The target was the large ribosomal subunit protein bL28 from Flavobacterium johnsoniae.

Target sequence: MSRVCDLTGKRAMVGNNVSHAMNKTKRKFSVNLVKKRFYLPEEDRWITLRVAASTIKTINKNGITAVLKKAQSEGFIK

Starting minibinder sequence: SLIDILKRIYDKVSELADENLPEELRDIIKKQARYLLKKAEENPEEASTYLIDMFILLEVVREYQNQ

The two are predicted to dock like this:
Amino acid sequence: MSRVCDLTGKRAMVGNNVSHAMNKTKRKFSVNLVKKRFYLPEEDRWITLRVAASTIKTINKNGITAVLKKAQSEGFIK
Amino acid sequence: SLIDILKRIYDKVSELADENLPEELRDIIKKQARYLLKKAEENPEEASTYLIDMFILLEVVREYQNQ
Repeated sequence: MSRVCDLTGKRAMVGNNVSHAMNKTKRKFSVNLVKKRFYLPEEDRWITLRVAASTIKTINKNGITAVLKKAQSEGFIK
Repeated sequence: SLIDILKRIYDKVSELADENLPEELRDIIKKQARYLLKKAEENPEEASTYLIDMFILLEVVREYQNQ
């Protein structure tokens, strides 16, 4: 249940007071996250963060176009 | 321009990190976001690469907020 990315570690347990389905498997908390490594030049090391798989998949498929489309819909482009 | 868009996303990443992340992750994410902006400004021809990574950081921070 607490198998979560670095940033959402607390979430895998939390929202799940949501269901007595806890006595079954917690498959729905197996979020579609993928790991992405980020280089921290000021610390000269890599960290691994978990990002929603749908986000990465869309970016890998459509590249910058997907990002710009989402950025526009979210108001980052006028 | 891609740099302008990147800056706007950077501002949002920094804002959400301050609001939603625990202290240790906050510092890490803000340093990474600042690095991406710096790289994009130094290498405008590769700005799309850094914009993609900055947007990924935004999604990471949002995942934390959404639990």

All structures and binding outcomes described here were predicted by computation, and none was measured.

Step 1 made three replacements in the binder: R to I at position 8 in helix 1, and I to L at position 52 and Y to G at position 64 in helix 3. The starting design had no reliable placement on the target, so the old residues had no assignable partners. Predicted binding was essentially unchanged. The variant could not be placed reliably either, and the starting design remained the baseline.

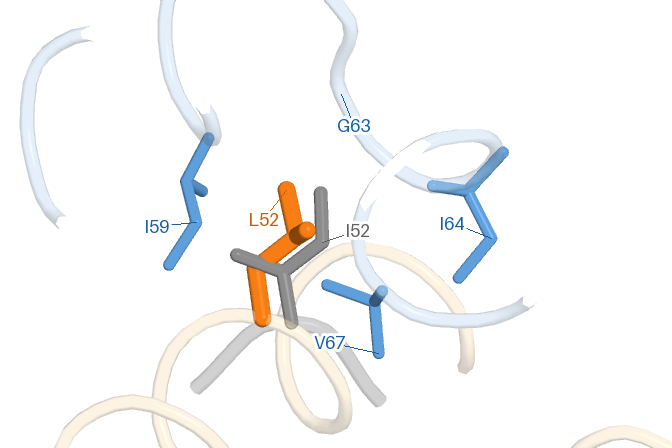
I to L at position 52, with the old side chain in gray, the new one in orange, and target I59, G63, I64 and V67 in blue. Dashes in these pictures mark polar contacts in a single prediction; the text goes by what most predictions agree on, which may be fewer bonds.

Step 2 tried R to E at position 8 and I to M at position 52, again with no known partners for the old residues. Predicted binding stayed about level, and the baseline was kept. Reversing one charge and adding a more flexible hydrophobic side chain left the binder's placement uncertain.

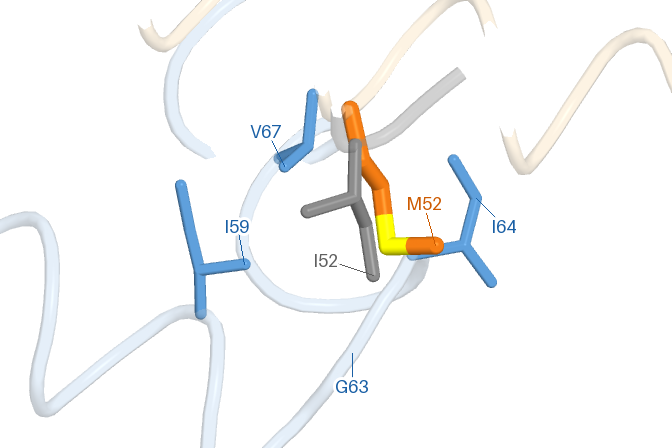
I to M at position 52, near target I59, G63, I64 and V67.

Step 3 changed three helix 2 residues whose contacts were likewise undefined: D to R at position 27, I to L at position 28 and K to R at position 31. The set was predicted to boost binding and became the baseline. The binder now had a credible placement, in which R27 formed a salt bridge with target E43, R31 bridged to target E42 and E43, and L28 rested against target L40, E43 and R45. Exchanging a negative charge for a positive one beside two glutamates plausibly helped, although the three contributions could not be separated.

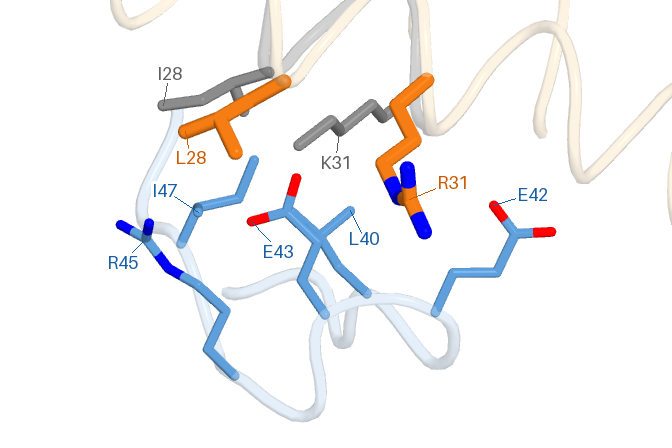
I to L at position 28 and K to R at position 31, with target L40, E42, E43, R45 and I47.

Step 4 combined K to R at position 12 in helix 1 with V to A at position 60 in helix 3. K12 had touched target F76, and V60 target L49 and V51. The result was a large predicted gain, and both replacements were carried forward. R12 stayed on target F76, while A60 met target F38 and L49. Binder Q67 also reached target R50, and binder I56 left target V51. Alanine may have let helix 3 settle against the target's strands, and arginine's flat guanidinium group may have suited the aromatic ring, but neither was tested alone.

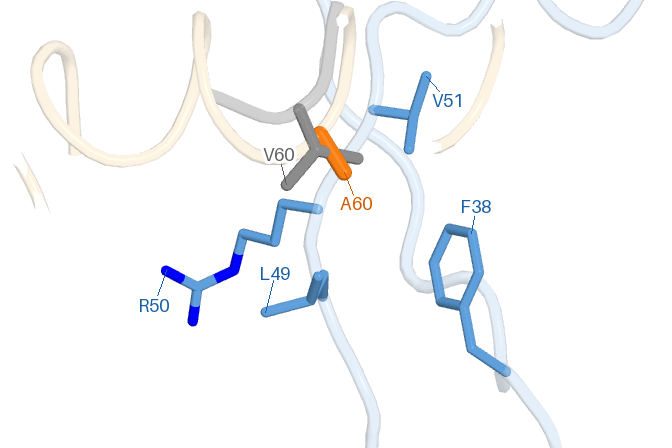
V to A at position 60, with target F38, L49, R50 and V51.

Step 5 introduced Y to R at position 35 in helix 2 and L to V at position 58 in helix 3. Y35 had lain against target P41 and E42, and L58 against target F76. The pair was predicted to diminish binding sharply and was dropped. R35 kept only target P41, forming no salt bridge with the neighboring glutamate. V58 still touched target F76, but binder R8 lost its packing and backbone hydrogen bond there. Removing a broad ring from the proline, shortening the side chain beside the phenylalanine, or both could have been responsible.

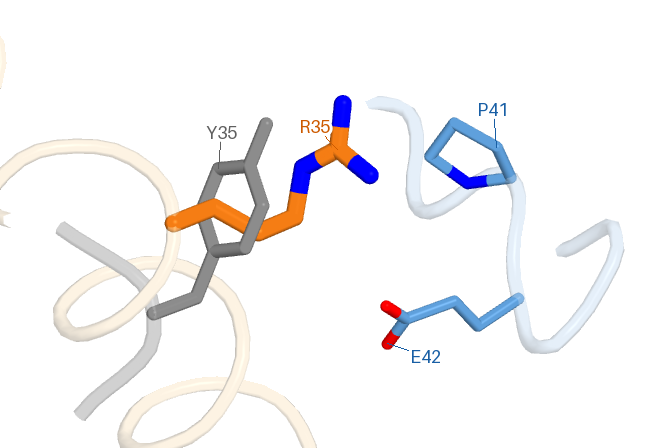
Y to R at position 35, beside target P41 and E42.

Step 6 was a single replacement in helix 1, L to T at position 6, where the leucine had no consistent target contact. A predicted loss followed, so leucine stayed. T6 had no steady partner either, yet contacts shifted elsewhere, and binder R8 lost its hydrogen bond to the backbone of target F76. L6 probably supported the binder's own helical packing, a job for which the smaller, polar threonine is less suited.

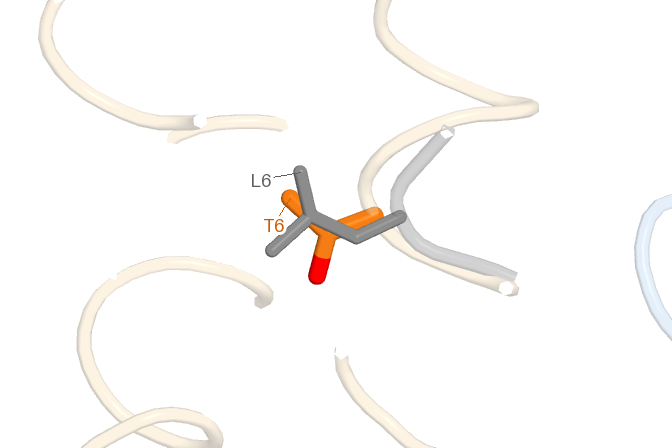
L to T at position 6, with no target residue near enough to be drawn.

Step 7 made R to K at position 31, Y to W at position 35 and, in helix 3, F to Y at position 55. On the target, R31 had bridged to E42 and E43, Y35 had touched P41 and E42, and F55 had touched V67 and K70. There was no appreciable predicted change, and the baseline stood. K31 kept only the bridge to target E43, W35 preserved the tyrosine's contacts, and Y55 added a hydrogen bond to target E74. The new bond may have offset the missing bridge.

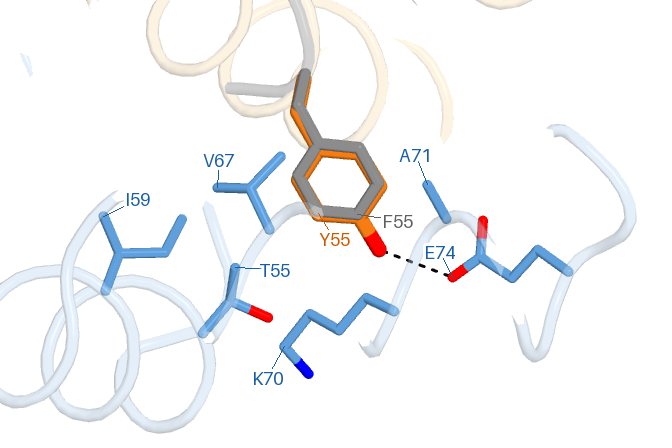
F to Y at position 55, with target residues including V67, K70 and E74.

Step 8 paired Y to I at position 35 with I to T at position 52. Y35 had covered target P41 and E42, and I52 had fitted against target G63, I64 and V67. The predicted loss was large, and neither replacement was kept. I35 only grazed target P41, and T52 held only target V67. Thinner packing at both sites was the likely cause. As in step 5, a large predicted loss accompanied removal of the ring at position 35, though again alongside another replacement.

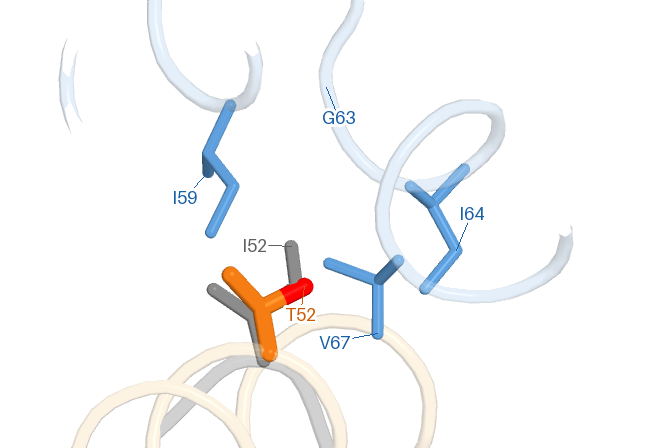
I to T at position 52, facing target I59, G63, I64 and V67.

Step 9 tried R to N at position 27 and F to Y at position 55. R27 had paired with target E43, and F55 had leaned on target V67 and K70. Binding was predicted to diminish, leaving the baseline in place. Y55 again hydrogen-bonded to target E74, but N27 had no lasting partner, and binder R31 stopped packing against target E42 and E43. Since Y55 had appeared in the neutral step 7, the short, uncharged asparagine was the likelier cause.

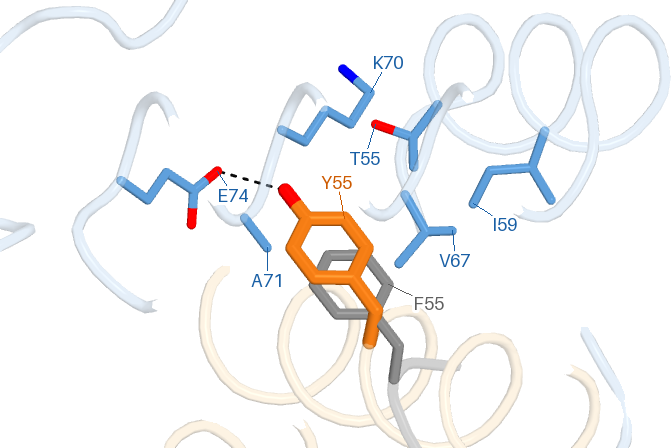
F to Y at position 55, shown among target T55, I59, V67, K70, A71 and E74.

Step 10 made K to R at position 38 in helix 2 and L to Y at position 58. K38 had lacked a steady partner, while L58 had touched target F76. This brought a predicted gain and a new baseline. R38 formed a salt bridge with target E42, and Y58 kept target F76 while adding packing and a hydrogen bond to target E74. Each side chain seemed to gain a polar partner without surrendering an existing contact, so either or both could have contributed.

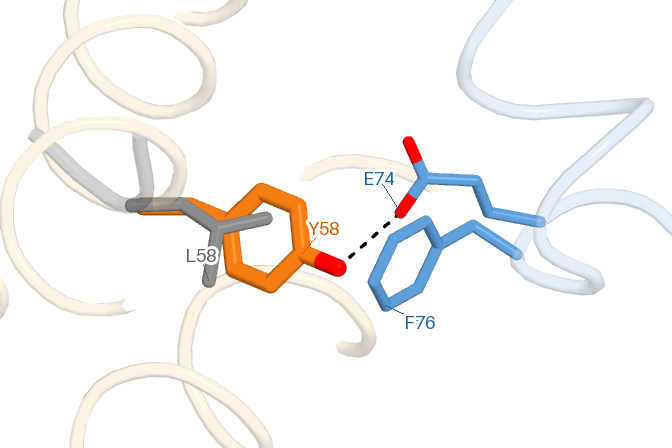
L to Y at position 58, beside target E74 and F76.

Step 11 changed S to K at position 14, a helix 1 site without persistent target contact. The replacement was predicted to boost binding slightly and joined the baseline. K14 made no steady contact either, so the contacts did not explain the difference.

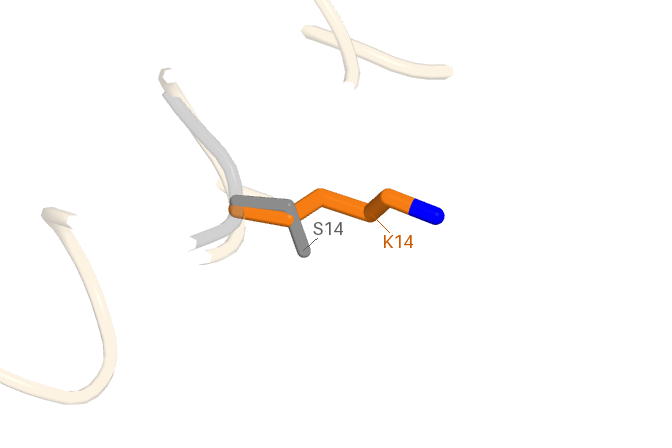
S to K at position 14, with no target residue within drawing range.

Step 12 combined Q to I at position 32 in helix 2 with S to G at position 48 in helix 3. Q32 had touched target L40, and S48 target I64. The variant showed a large predicted loss and was set aside. I32 reached target F38, L40 and I47, but G48 scarcely met target I64. Binder L28 also left target L40, and binder E24 lost its salt bridge to target R45. Isoleucine may have displaced its neighbors, or glycine may have loosened helix 3.

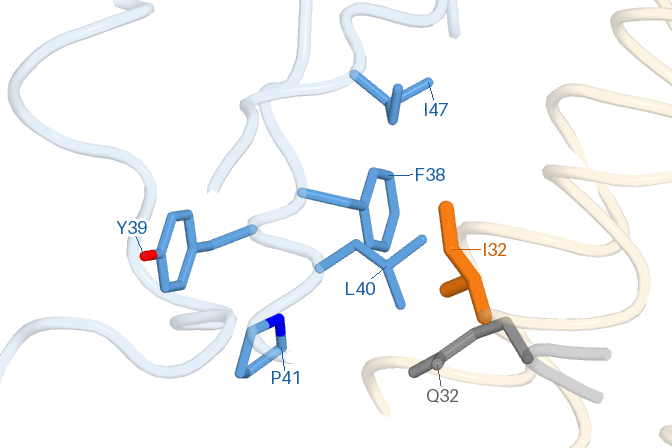
Q to I at position 32, with target F38, Y39, L40, P41 and I47.

Step 13 introduced R to D at position 34 in helix 2, with M to A at position 54 and F to Y at position 55 in helix 3. Only F55 had steady target partners, V67 and K70. The combination was predicted to diminish binding and was not retained. Y55 made its hydrogen bond to target E74, D34 and A54 found no regular partners, and binder R31 lost its packing on target E42. The cost may have been indirect, from a negative charge near the target's glutamates or poorer packing within the binder.

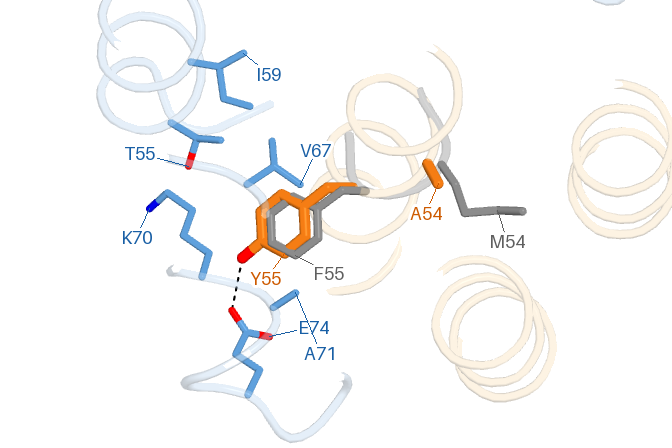
F to Y at position 55 and M to A at position 54, with target residues including V67, K70 and E74.

Step 14 made R to N at position 27 and L to I at position 28. R27 had bridged to target E43, and L28 had sat against target L40 and E43. A large predicted loss resulted, and the baseline held. The binder shifted on the target: N27 had no stable contact, I28 lay against target V4 and I47, and binder R31 no longer packed against target E42 and E43. Losing a salt bridge while altering the branching of the adjacent side chain probably weakened the anchoring of helix 2.

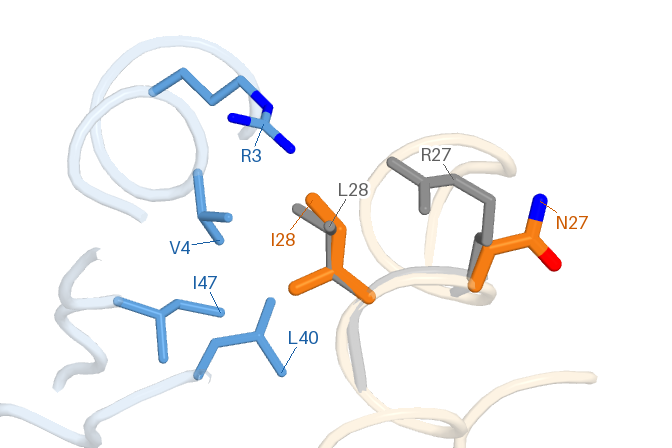
L to I at position 28 and R to N at position 27, with the old binder overlaid on the new placement, near target R3, V4, L40 and I47.

Step 15 repeated R to N at position 27 and L to I at position 28, adding F to Y at position 55. The old residues' target partners were E43 for R27, L40 and E43 for L28, and V67 and K70 for F55. This gave a predicted loss, milder than in step 14, and the baseline was retained. N27 remained unpaired, I28 only brushed the patch around target L40, and binder R31 lost its bridge to target E42. Y55 touched target T55, V67, K70 and E74, hydrogen-bonding to the last. As the only difference from step 14, the tyrosine apparently softened the loss, perhaps by steadying helix 3.

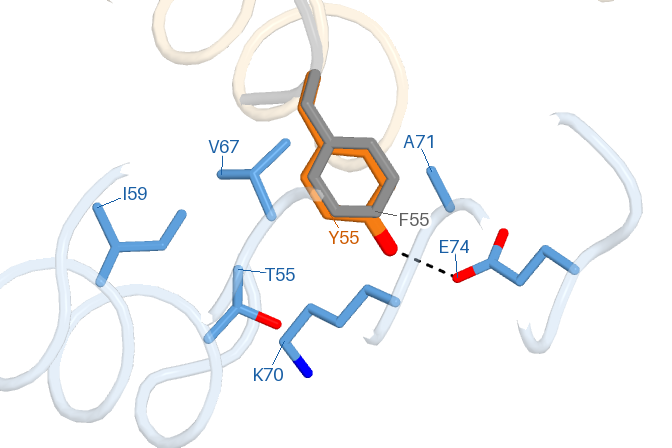
F to Y at position 55, near target residues including T55, V67, K70 and E74.

The best design overall was the baseline from step 11, which carried the replacements of steps 3, 4, 10 and 11. It had a confidently modelled interface and a large predicted gain over the start.

Final sequence: SLIDILKRIYDRVKELADENLPEELRRLIKRQARYLLRKAEENPEEASTYLIDMFILYEAVREYQNQ

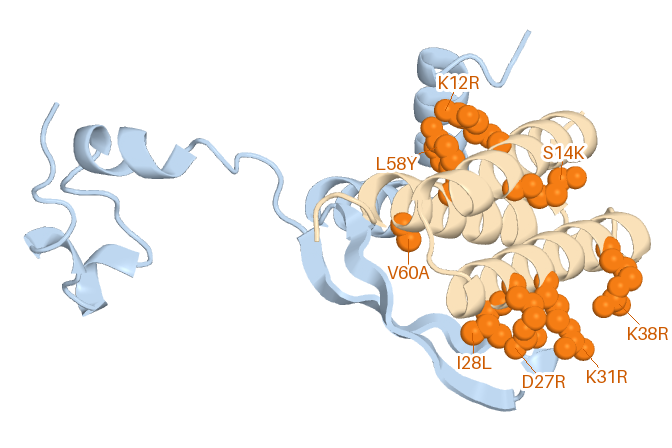
The final complex, with the target in pale blue, the binder in pale orange and side chains that differ from the start as orange spheres.

Taken together, the predictions favored long, positively charged side chains on helix 2, with binder R27, R31 and R38 facing target E42 and E43. Beside them, they favored leucine at position 28 against target L40 and an aromatic ring at position 35 against target P41. Around target F76 the preferred design gathered binder R8, I9, R12 and Y58, whose hydroxyl could also reach target E74. On helix 3, the predictions favored hydrophobic I52 and an aromatic residue at position 55 against target V67, and a small alanine at position 60 against target L49. Binder I56, never varied, packed on target K36, F38, I56 and I59.

The predictions went against variants that removed the charge at position 27 or the ring at position 35, put threonine at position 52, combined isoleucine at 32 with glycine at 48, or carried aspartate at 34 with alanine at 54, although all these came as grouped replacements. They also favored keeping L6, despite its lack of steady target contact. An extra hydrogen bond from Y55 never produced a net predicted gain when the helix 2 contacts with the target's glutamates were weakened.